# Designing a minibinder against a MazG domain

The target was a MazG nucleotide pyrophosphohydrolase domain-containing protein from Actinoplanes, possibly just one domain of it.

Target sequence: MSETLRHIEALAALLPDAQRSAHAYARKIDLFSGSGDVEAAHPSGRAYVAATRMALLQSEVSEALQEIRSRDLDLDPAARRPDDALSLELADILIRTLELSEYLGVDLGAALVAKTADTLGGYRHGGVRF

Starting binder, 85 residues: DDDDRKEKELVFFFIQIFRAFMQKLFNDDDGGDDAEEAVDDLMDAMEEIVDESGADTEVVKALLKMMKKHLLKQVARRRRRRRRR

Backbone model:
């Protein structure tokens, strides 16, 4: 068993609670405000909400890129601070992913374990979809 | 049916505009003072498209209201990030 897979399995065990907590907090601070009206208005409403939230996640990635482009990044990684703008953008990408995964009913931990095992196995499936 | 297809096409179009607008609004440095006005202008333009399209449905109206709320939250979040700098 590779050390990588072992570490990913440990992370995956925490993800169900992390997803629920991130999504619950997002609801508490109204990040999903108005989604109920969209959901109620159309059978595809959840998909429309999810697509909108995915576009916002893309904006978090764009903001992280902007930080890289607009900064003379410190060449000493040991000087990196958890509260600098780039670190916070990367944390936001993760938090938005957790929120959206819960909204969509994605078991992110199971997906990470499966993906990691497949990658370490050298694409055992050969790109085949099953 | 044609009305359902038009609605879905309009929704997809608005999601693409929403994504492109987010990228442009937050890629430059003027997002603080003018960003809320830019959001309002975008929503007005999208509402005009709805009126002209004939696809003024309950879900499209709800979607635009939601998008405006989400954009304004992003503007507020970017202002907090700018203050930390």
């Amino acid at each position: 068993m590779s050390e990588t897979l072992r570490h990913i399995e440990a992370l995956a065990a925490l993800l169900p609670d992390a997803q629920r907590s991130a999504h619950a907090y997002a609801r508490k601070i109204d990040l999903f405000s108005g989604s109920g009206d969209v959901e109620a208005a159309h059978p595809s409403g959840r998909a429309y909400v999810a697509a909108t939230r995915m576009a916002l996640l893309q904006s978090e990635v764009s903001e992280a890129l902007q930080e890289i482009r607009s900064r003379d990044l410190d060449l000493d990684p040991a000087a990196r601070r958890p509260d600098d703008a780039l670190s916070l953008e990367l944390a936001d990408i993760l938090i938005r992913t957790l929120e959206l995964s819960e909204y969509l009913g994605v078991d992110l931990g199971a997906a990470l374990v499966a993906k990691t095992a497949d990658t370490l196995g050298g694409y055992r499936h050969g790109g085949v979809r099953f | 049916d044609d009305d359902d297809r038009k609605e879905k096409e309009l929704v997809f179009f608005f999601i693409q505009i929403f994504r492109a607008f987010m990228q442009k609004l937050f890629n430059d440095d003027d997002g603080g003072d003018d960003a809320e006005e830019a959001v309002d202008d975008l929503m007005d333009a999208m509402e005009e498209i709805v009126d002209e399209s004939g696809a003024d449905t309950e879900v499209v109206k709800a979607l635009l209201k939601m998008m405006k709320k989400h954009l304004l939250k992003q503007v507020a979040r970017r202002r907090r990030r700018r203050r930390r700098r």

The site was mostly helical. It ran from a loop around target L31, across a largely uncharged surface including V38, Y48, T52 and L56, to an acidic patch of E60, E63, E89 and D92. Binder helices 1 and 3 lay against it.

All structures were predicted, and every binding outcome was scored from their interfaces, not measured. Each mutant was built on the baseline, the best design so far, and only an improvement was carried forward. Edited positions always belong to the binder.

## 1. Positions 11, 18 and 26

The first mutant changed V to E at position 11, F to Y at 18 and F to I at 26, all in helix 1. V11 had rested on target Y48, F18 on T52, A55 and L56, and F26 on E63.

With these edits, predicted engagement was severely impaired. No reliable complex emerged. A charge and a hydroxyl on a nonpolar face may have been costly to bury, but no edit was isolated.

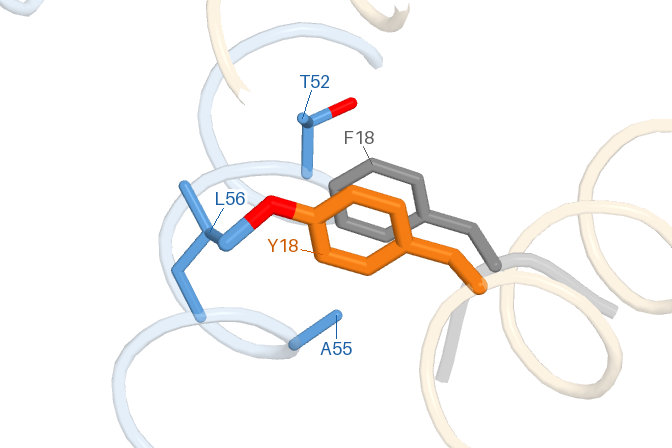
F to Y at position 18, with the old side chain gray, the new one orange and target T52, A55 and L56 blue. Only one of the repeated predictions is pictured each time, with dashes for its possible hydrogen bonds; the discussion ignores those that don't recur across predictions.

## 2. Positions 59, 77 and 84

Helix 3 received V to Y at position 59, R to Y at 77 and R to W at 84. V59 had touched target A41, H42 and Y48, R77 had formed salt bridges with E60 and D92, and R84 had no lasting partner.

The outcome for predicted engagement was a large loss, with no dependable placement of the binder. Crowding at 59 or lost charge pairing at 77 could have contributed.

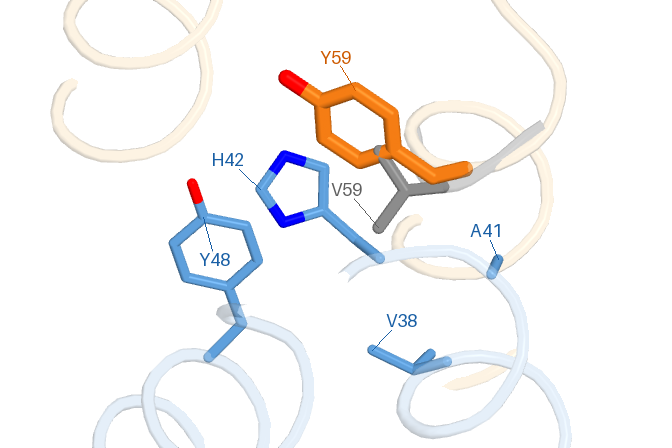
V to Y at position 59, beside target V38, A41, H42 and Y48.

## 3. Positions 18 and 70

The edits were F to M at position 18 and H to Q at 70. F18 had covered target T52, A55 and L56, while H70 had hydrogen-bonded to R53 and the backbone of L31 and S33.

Versus the baseline, this mutant was predicted to bind better, and it became the new baseline. M18 lay on target T52. Q70 kept the bonds to S33 and R53 and packed against F32, while binder F12 gained contact with target Y48 and A51. Flexible side chains in place of rings may have let the helices settle, though the credit belonged to the pair.

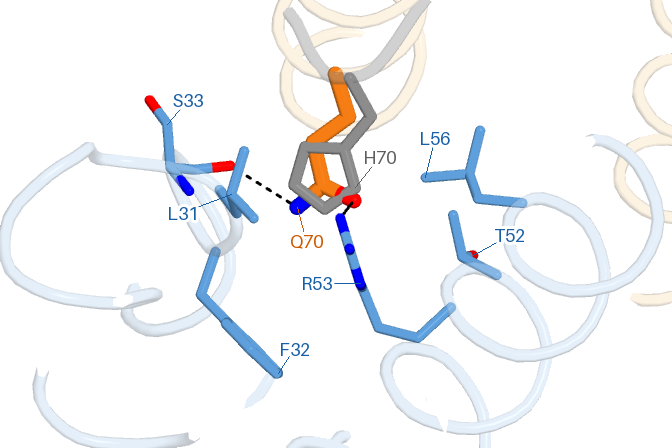
H to Q at position 70, near target L31, F32, S33 and R53.

## 4. Positions 59 and 78

This mutant carried V to L at position 59 and R to H at 78. V59 had sat against target A41, H42 and Y48, and R78 had formed a salt bridge with E63.

The edits made an approximately equivalent binder in the prediction, so the baseline stayed. L59 kept target H42 and Y48, and H78 hydrogen-bonded to E63. Binder R81 regained a salt bridge to that glutamate, perhaps compensating.

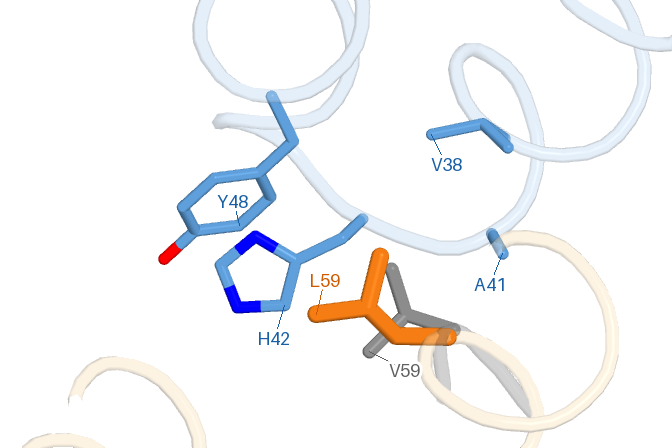
V to L at position 59, beside target A41, H42 and Y48.

## 5. Positions 66 and 81

Next came M to D at position 66 and R to I at 81. M66 had nestled among target G34, S35, V38, V49 and T52, while R81 had paired with E60, E89 and D92.

The binder was now predicted to bind far less readily. D66 formed a salt bridge with target R53 but gave up methionine's packing, and I81 only grazed E89. The new ion pair probably could not repay the loss of both nonpolar burial and charge pairing at the acidic patch.

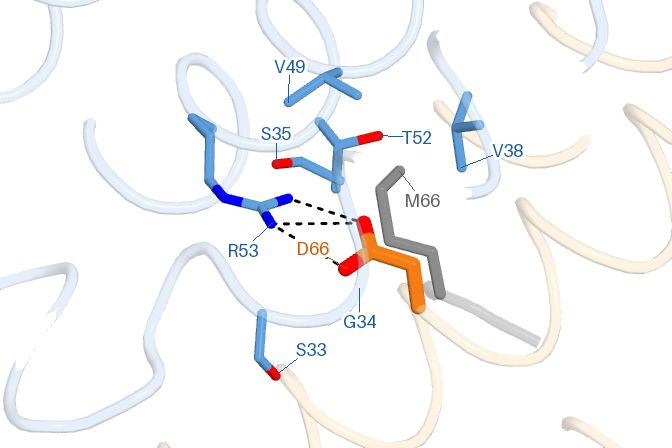
M to D at position 66, among target G34, S35, V38, V49, T52 and R53.

## 6. Positions 8, 11 and 27

The edits were K to A at position 8, V to I at 11 and N to A at 27. V11 had packed against target Y48, whereas K8 only brushed Y48 and N27 brushed Q66 and R69.

Predicted engagement was roughly preserved. I11 still lay on target Y48, and both alanines stayed marginal. Isoleucine apparently did valine's job, while the trimmed side chains had little to lose.

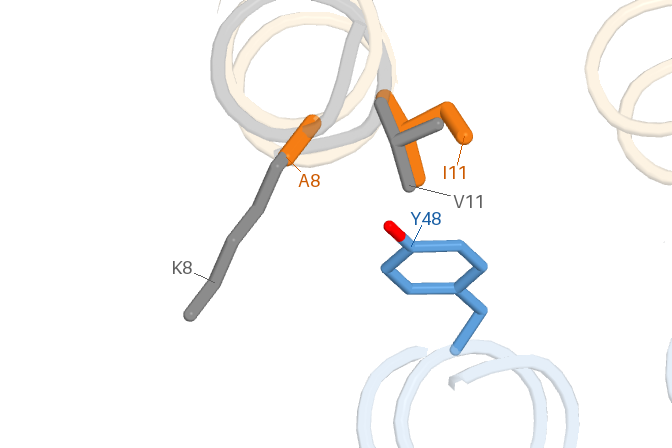
V to I at position 11 and K to A at 8, beside target Y48.

## 7. Positions 59 and 63

Here V to L at position 59 came with L to F at 63. V59 had contacted target A41, H42 and Y48, and L63 had skimmed V38, Y48 and T52.

The computed outcome was essentially no change. L59 retained valine's partners and F63 reached target Y48, although binder E7 lost its hydrogen bond to target H42. Extra bulk seemed to fit here without adding much.

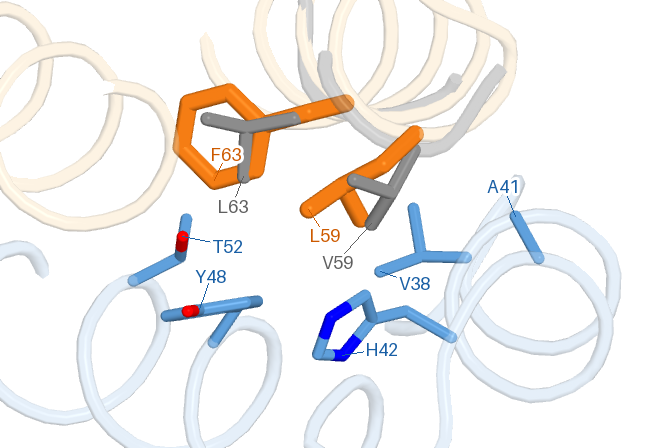
V to L at position 59 and L to F at 63, near target V38, A41, H42, Y48 and T52.

## 8. Positions 59, 66 and 74

This mutant combined V to M at position 59, M to N at 66 and Q to Y at 74. V59 had met target A41, H42 and Y48, and M66 the surface around V38 and V49. Q74 had touched L56 and hydrogen-bonded to S59 and E60.

Versus the baseline, it was predicted to bind much worse. M59 added contact with target V38, but N66 had only a hydrogen bond to the S33 backbone, and Y74 merely leaned on S59. As with aspartate, a short polar residue at 66 abandoned the packing, a likely cost alongside the bonds lost at 74.

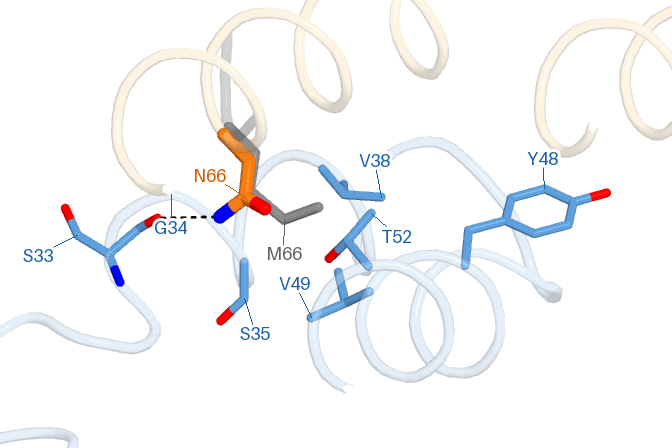
M to N at position 66, near target S33, G34, S35, V38, V49 and T52.

## 9. Positions 8, 11 and 70

The edits were K to V at position 8, V to L at 11 and Q to Y at 70. K8 had grazed target Y48 and V11 had rested on it, while Q70 had engaged F32, S33 and R53.

Relative to the baseline, they made a far poorer predicted binder, with no trustworthy bound arrangement. Tyrosine may have been too large for glutamine's place beside the loop, though the other edits could not be excluded.

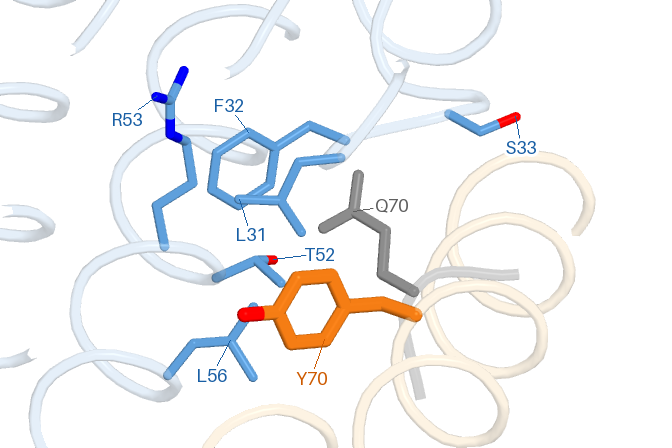
Q to Y at position 70, near target F32, S33 and R53.

## 10. Positions 11 and 19

Helix 1 took V to R at position 11 and R to V at 19. V11 had touched target Y48, and R19 had touched Q58.

The binder was now expected to bind much less readily. R11 packed against and hydrogen-bonded to target Y48, but neighbouring binder F12 lost Y48 and A51, and V19 found no stable partner. The long, charged arginine may have disturbed the nonpolar packing around it.

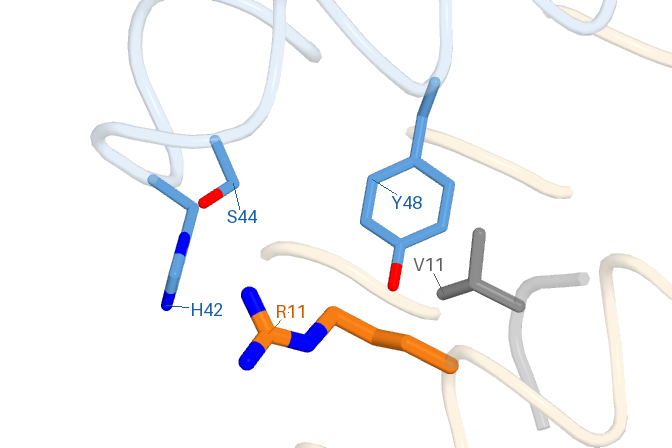
V to R at position 11, beside target H42, S44 and Y48.

## 11. Positions 15 and 27

This mutant had I to L at position 15 and N to R at 27. I15 had lain on target A51, and N27 had hardly reached Q66 and R69.

With these edits, predicted engagement was impaired. L15 touched target A51 and T52, and R27 stayed peripheral, but binder F12 again lost its contacts. Leucine's different branching may have shifted the helix.

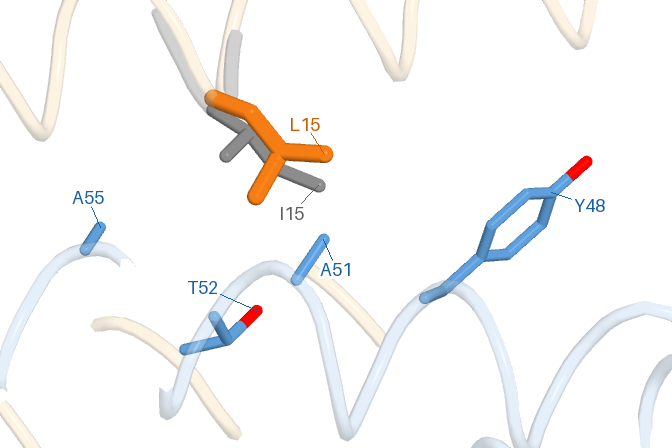
I to L at position 15, near target Y48, A51, T52 and A55.

## 12. Positions 15, 67 and 85

The edits were I to V at position 15, M to E at 67 and R to V at 85. I15 had contacted target A51, M67 had no consistent target partner, and R85 had paired with target E67.

The predicted outcome was a large loss, and the binder could not be placed with confidence. Reduced packing, a lost salt bridge or a charge unsettling the binder's own fold were all possible causes.

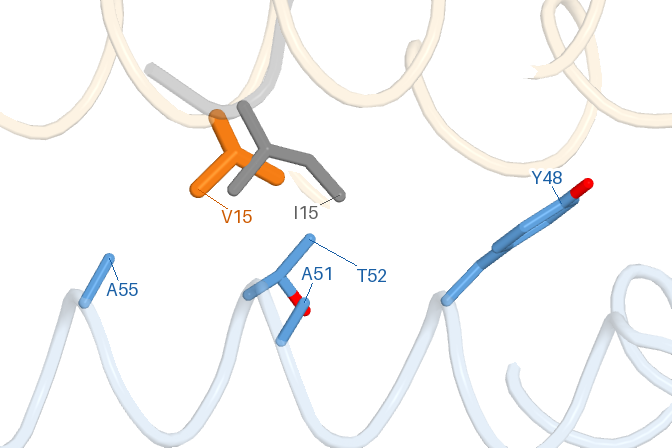
I to V at position 15, near target Y48, A51, T52 and A55.

## 13. Positions 15, 22 and 26

Here I to V at position 15 accompanied M to Q at 22 and F to Y at 26. I15 had packed against target A51, and both M22 and F26 against S59.

Versus the baseline, the mutant was predicted to bind far worse. Yet V15 kept target A51, Q22 kept S59 and hydrogen-bonded to the A55 backbone, and Y26 touched S59 and S62. The contacts did not explain the loss, although this face had become more polar.

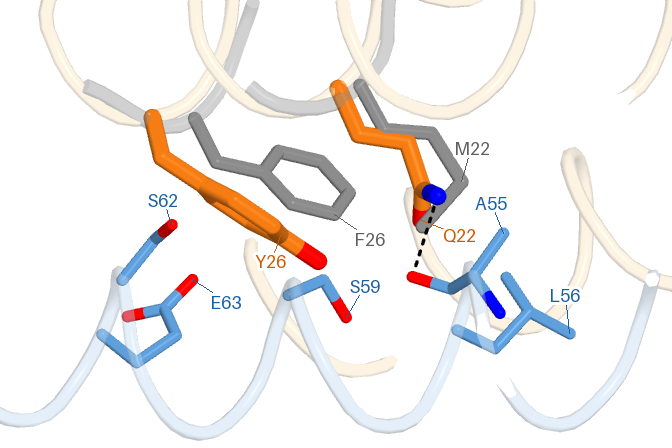
F to Y at position 26 and M to Q at 22, near target A55, L56, S59 and S62.

## 14. Positions 19, 63 and 81

This mutant combined R to V at position 19, L to F at 63 and R to K at 81. R19 had touched target Q58, and L63 had skimmed V38, Y48 and T52. R81 had paired with E60, E89 and D92 while lying near the positive R96.

The edits made a better predicted binder, which became the baseline. V19 packed against target A55 and Q58, and F63 against Y48. K81 kept the salt bridges, added E63 and no longer crowded R96. Lysine's compact charged tip may have suited the patch, but no edit was isolated. Valine's acceptance at 19 also pointed toward R11 as the trouble in mutant 10.

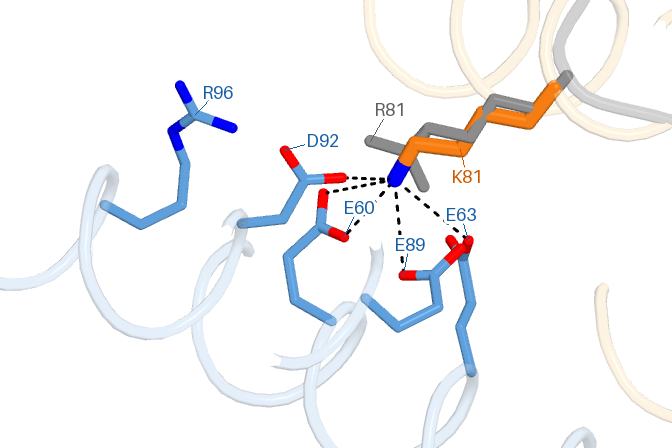
R to K at position 81, among target E60, E63, E89, D92 and R96.

## 15. Positions 26, 67 and 73

The edits were F to Y at position 26, M to L at 67 and K to R at 73. F26 had rested on target S59, and M67 had no regular partner. K73 had touched D30 and L31 and hydrogen-bonded to the I29 backbone.

The binder was now predicted to bind less readily. Y26 left target S59 to hydrogen-bond with E63, L67 stayed out of contact, and R73 kept only L31. Binder Q70 also lost its bond to target R53, so a looser hold around the loop may have contributed.

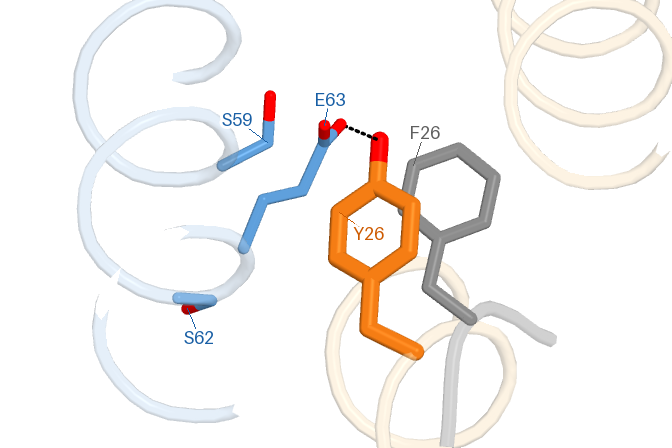
F to Y at position 26, near target S59, S62 and E63.

## 16. Positions 8, 26 and 67

This mutant carried K to F at position 8, F to Y at 26 and M to L at 67. K8 had brushed target Y48, F26 had touched S59, and M67 had made no lasting contact.

Predicted engagement was impaired. F8 and L67 scarcely reached the target, and Y26 again bonded to target E63. Since K73 was intact, suspicion moved to the shared edits at 26 and 67.

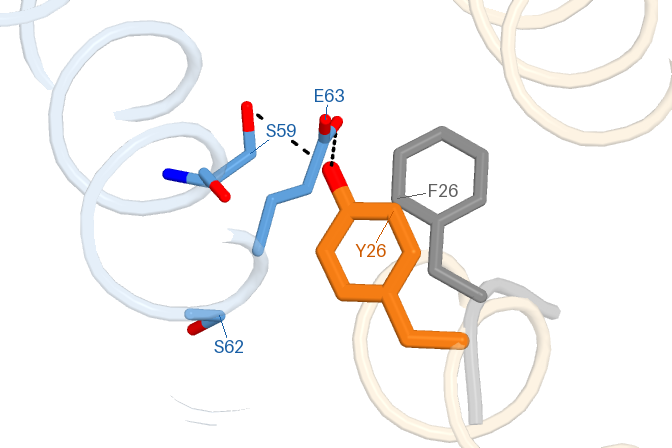
F to Y at position 26, beside target S59, S62 and E63.

## 17. Positions 26 and 73

Here F to Y at position 26 was paired with K to R at 73. F26 had lain on target S59, and K73 against I29, D30 and L31.

The outcome for predicted engagement was a loss. R73 held target I29 and L31, while Y26 once more traded S59 for E63. Tyrosine was the common thread, although never tested alone. Its hydrogen bond perhaps failed to repay the displaced packing and the water stripped from polar groups.

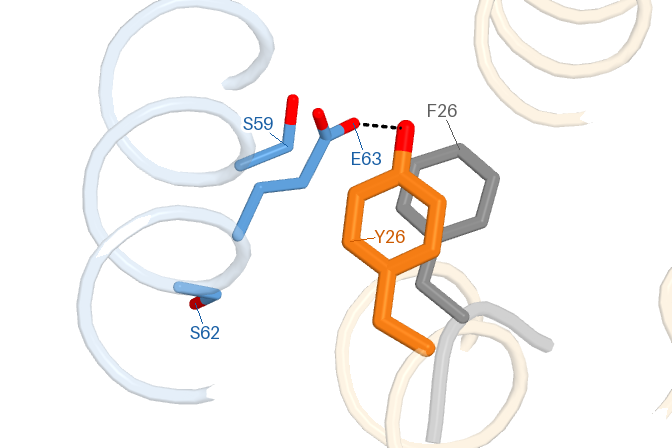
F to Y at position 26, with target S59, S62 and E63.

## 18. Positions 7, 63 and 78

The edits were E to S at position 7, F to A at 63 and R to T at 78. F63 had packed against target Y48, while E7 had only grazed H42 and Y48, and R78 had grazed E63.

Versus the baseline, the mutant was predicted to bind about equally well and was not kept. S7 and A63 hardly met the target, and T78 hydrogen-bonded to target E63. Together with mutant 7, this suggested that the ring at 63 mattered little.

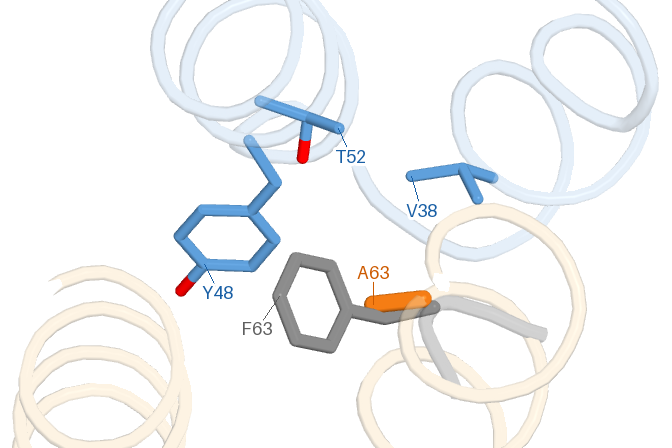
F to A at position 63, near target V38, Y48 and T52.

## What the predictions favored

Mutant 14 was the best design, predicted to bind far better than the start and with a confidently modelled interface. It carried F to M at position 18, R to V at 19, L to F at 63, H to Q at 70 and R to K at 81.

Final binder: DDDDRKEKELVFFFIQIMVAFMQKLFNDDDGGDDAEEAVDDLMDAMEEIVDESGADTEVVKAFLKMMKKQLLKQVARRRRKRRRR

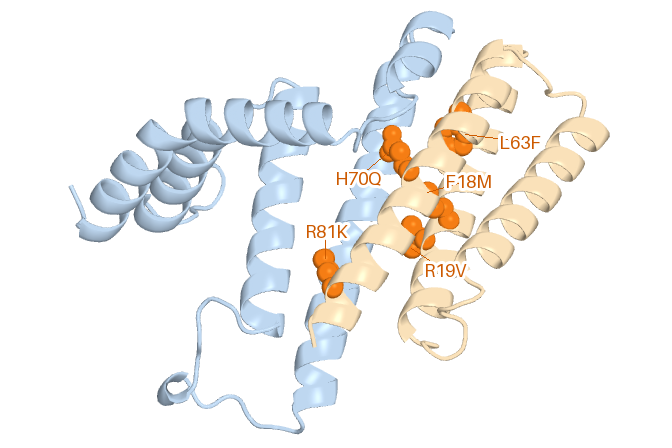
The final complex, with the target pale blue, the binder pale orange and side chains that differ from the start as orange spheres.

Because edits always came in groups, the preferences at single positions remained inferences. On helix 1, the predictions favored a nonpolar stripe of binder V11, F12, I15, M18, V19, M22 and F26, laid along the target from Y48 to S59. On helix 3, they favored valine or leucine at 59 and methionine at 66, packed by target V38 and V49. Polar partners belonged elsewhere: binder Q70 and K73 at the target loop, Q74 by target S59 and E60, and a positive charge at 81, lysine in the best design, in the acidic patch. Binder positions 63 and 78 appeared permissive.

The predictions argued against a charge at binder position 11, reshaping I15, short polar residues at 66, tyrosine at 26 or 70, and stripping positive charge from the helix 3 tail. Above all, they favored keeping nonpolar packing over trading it for a new hydrogen bond or salt bridge.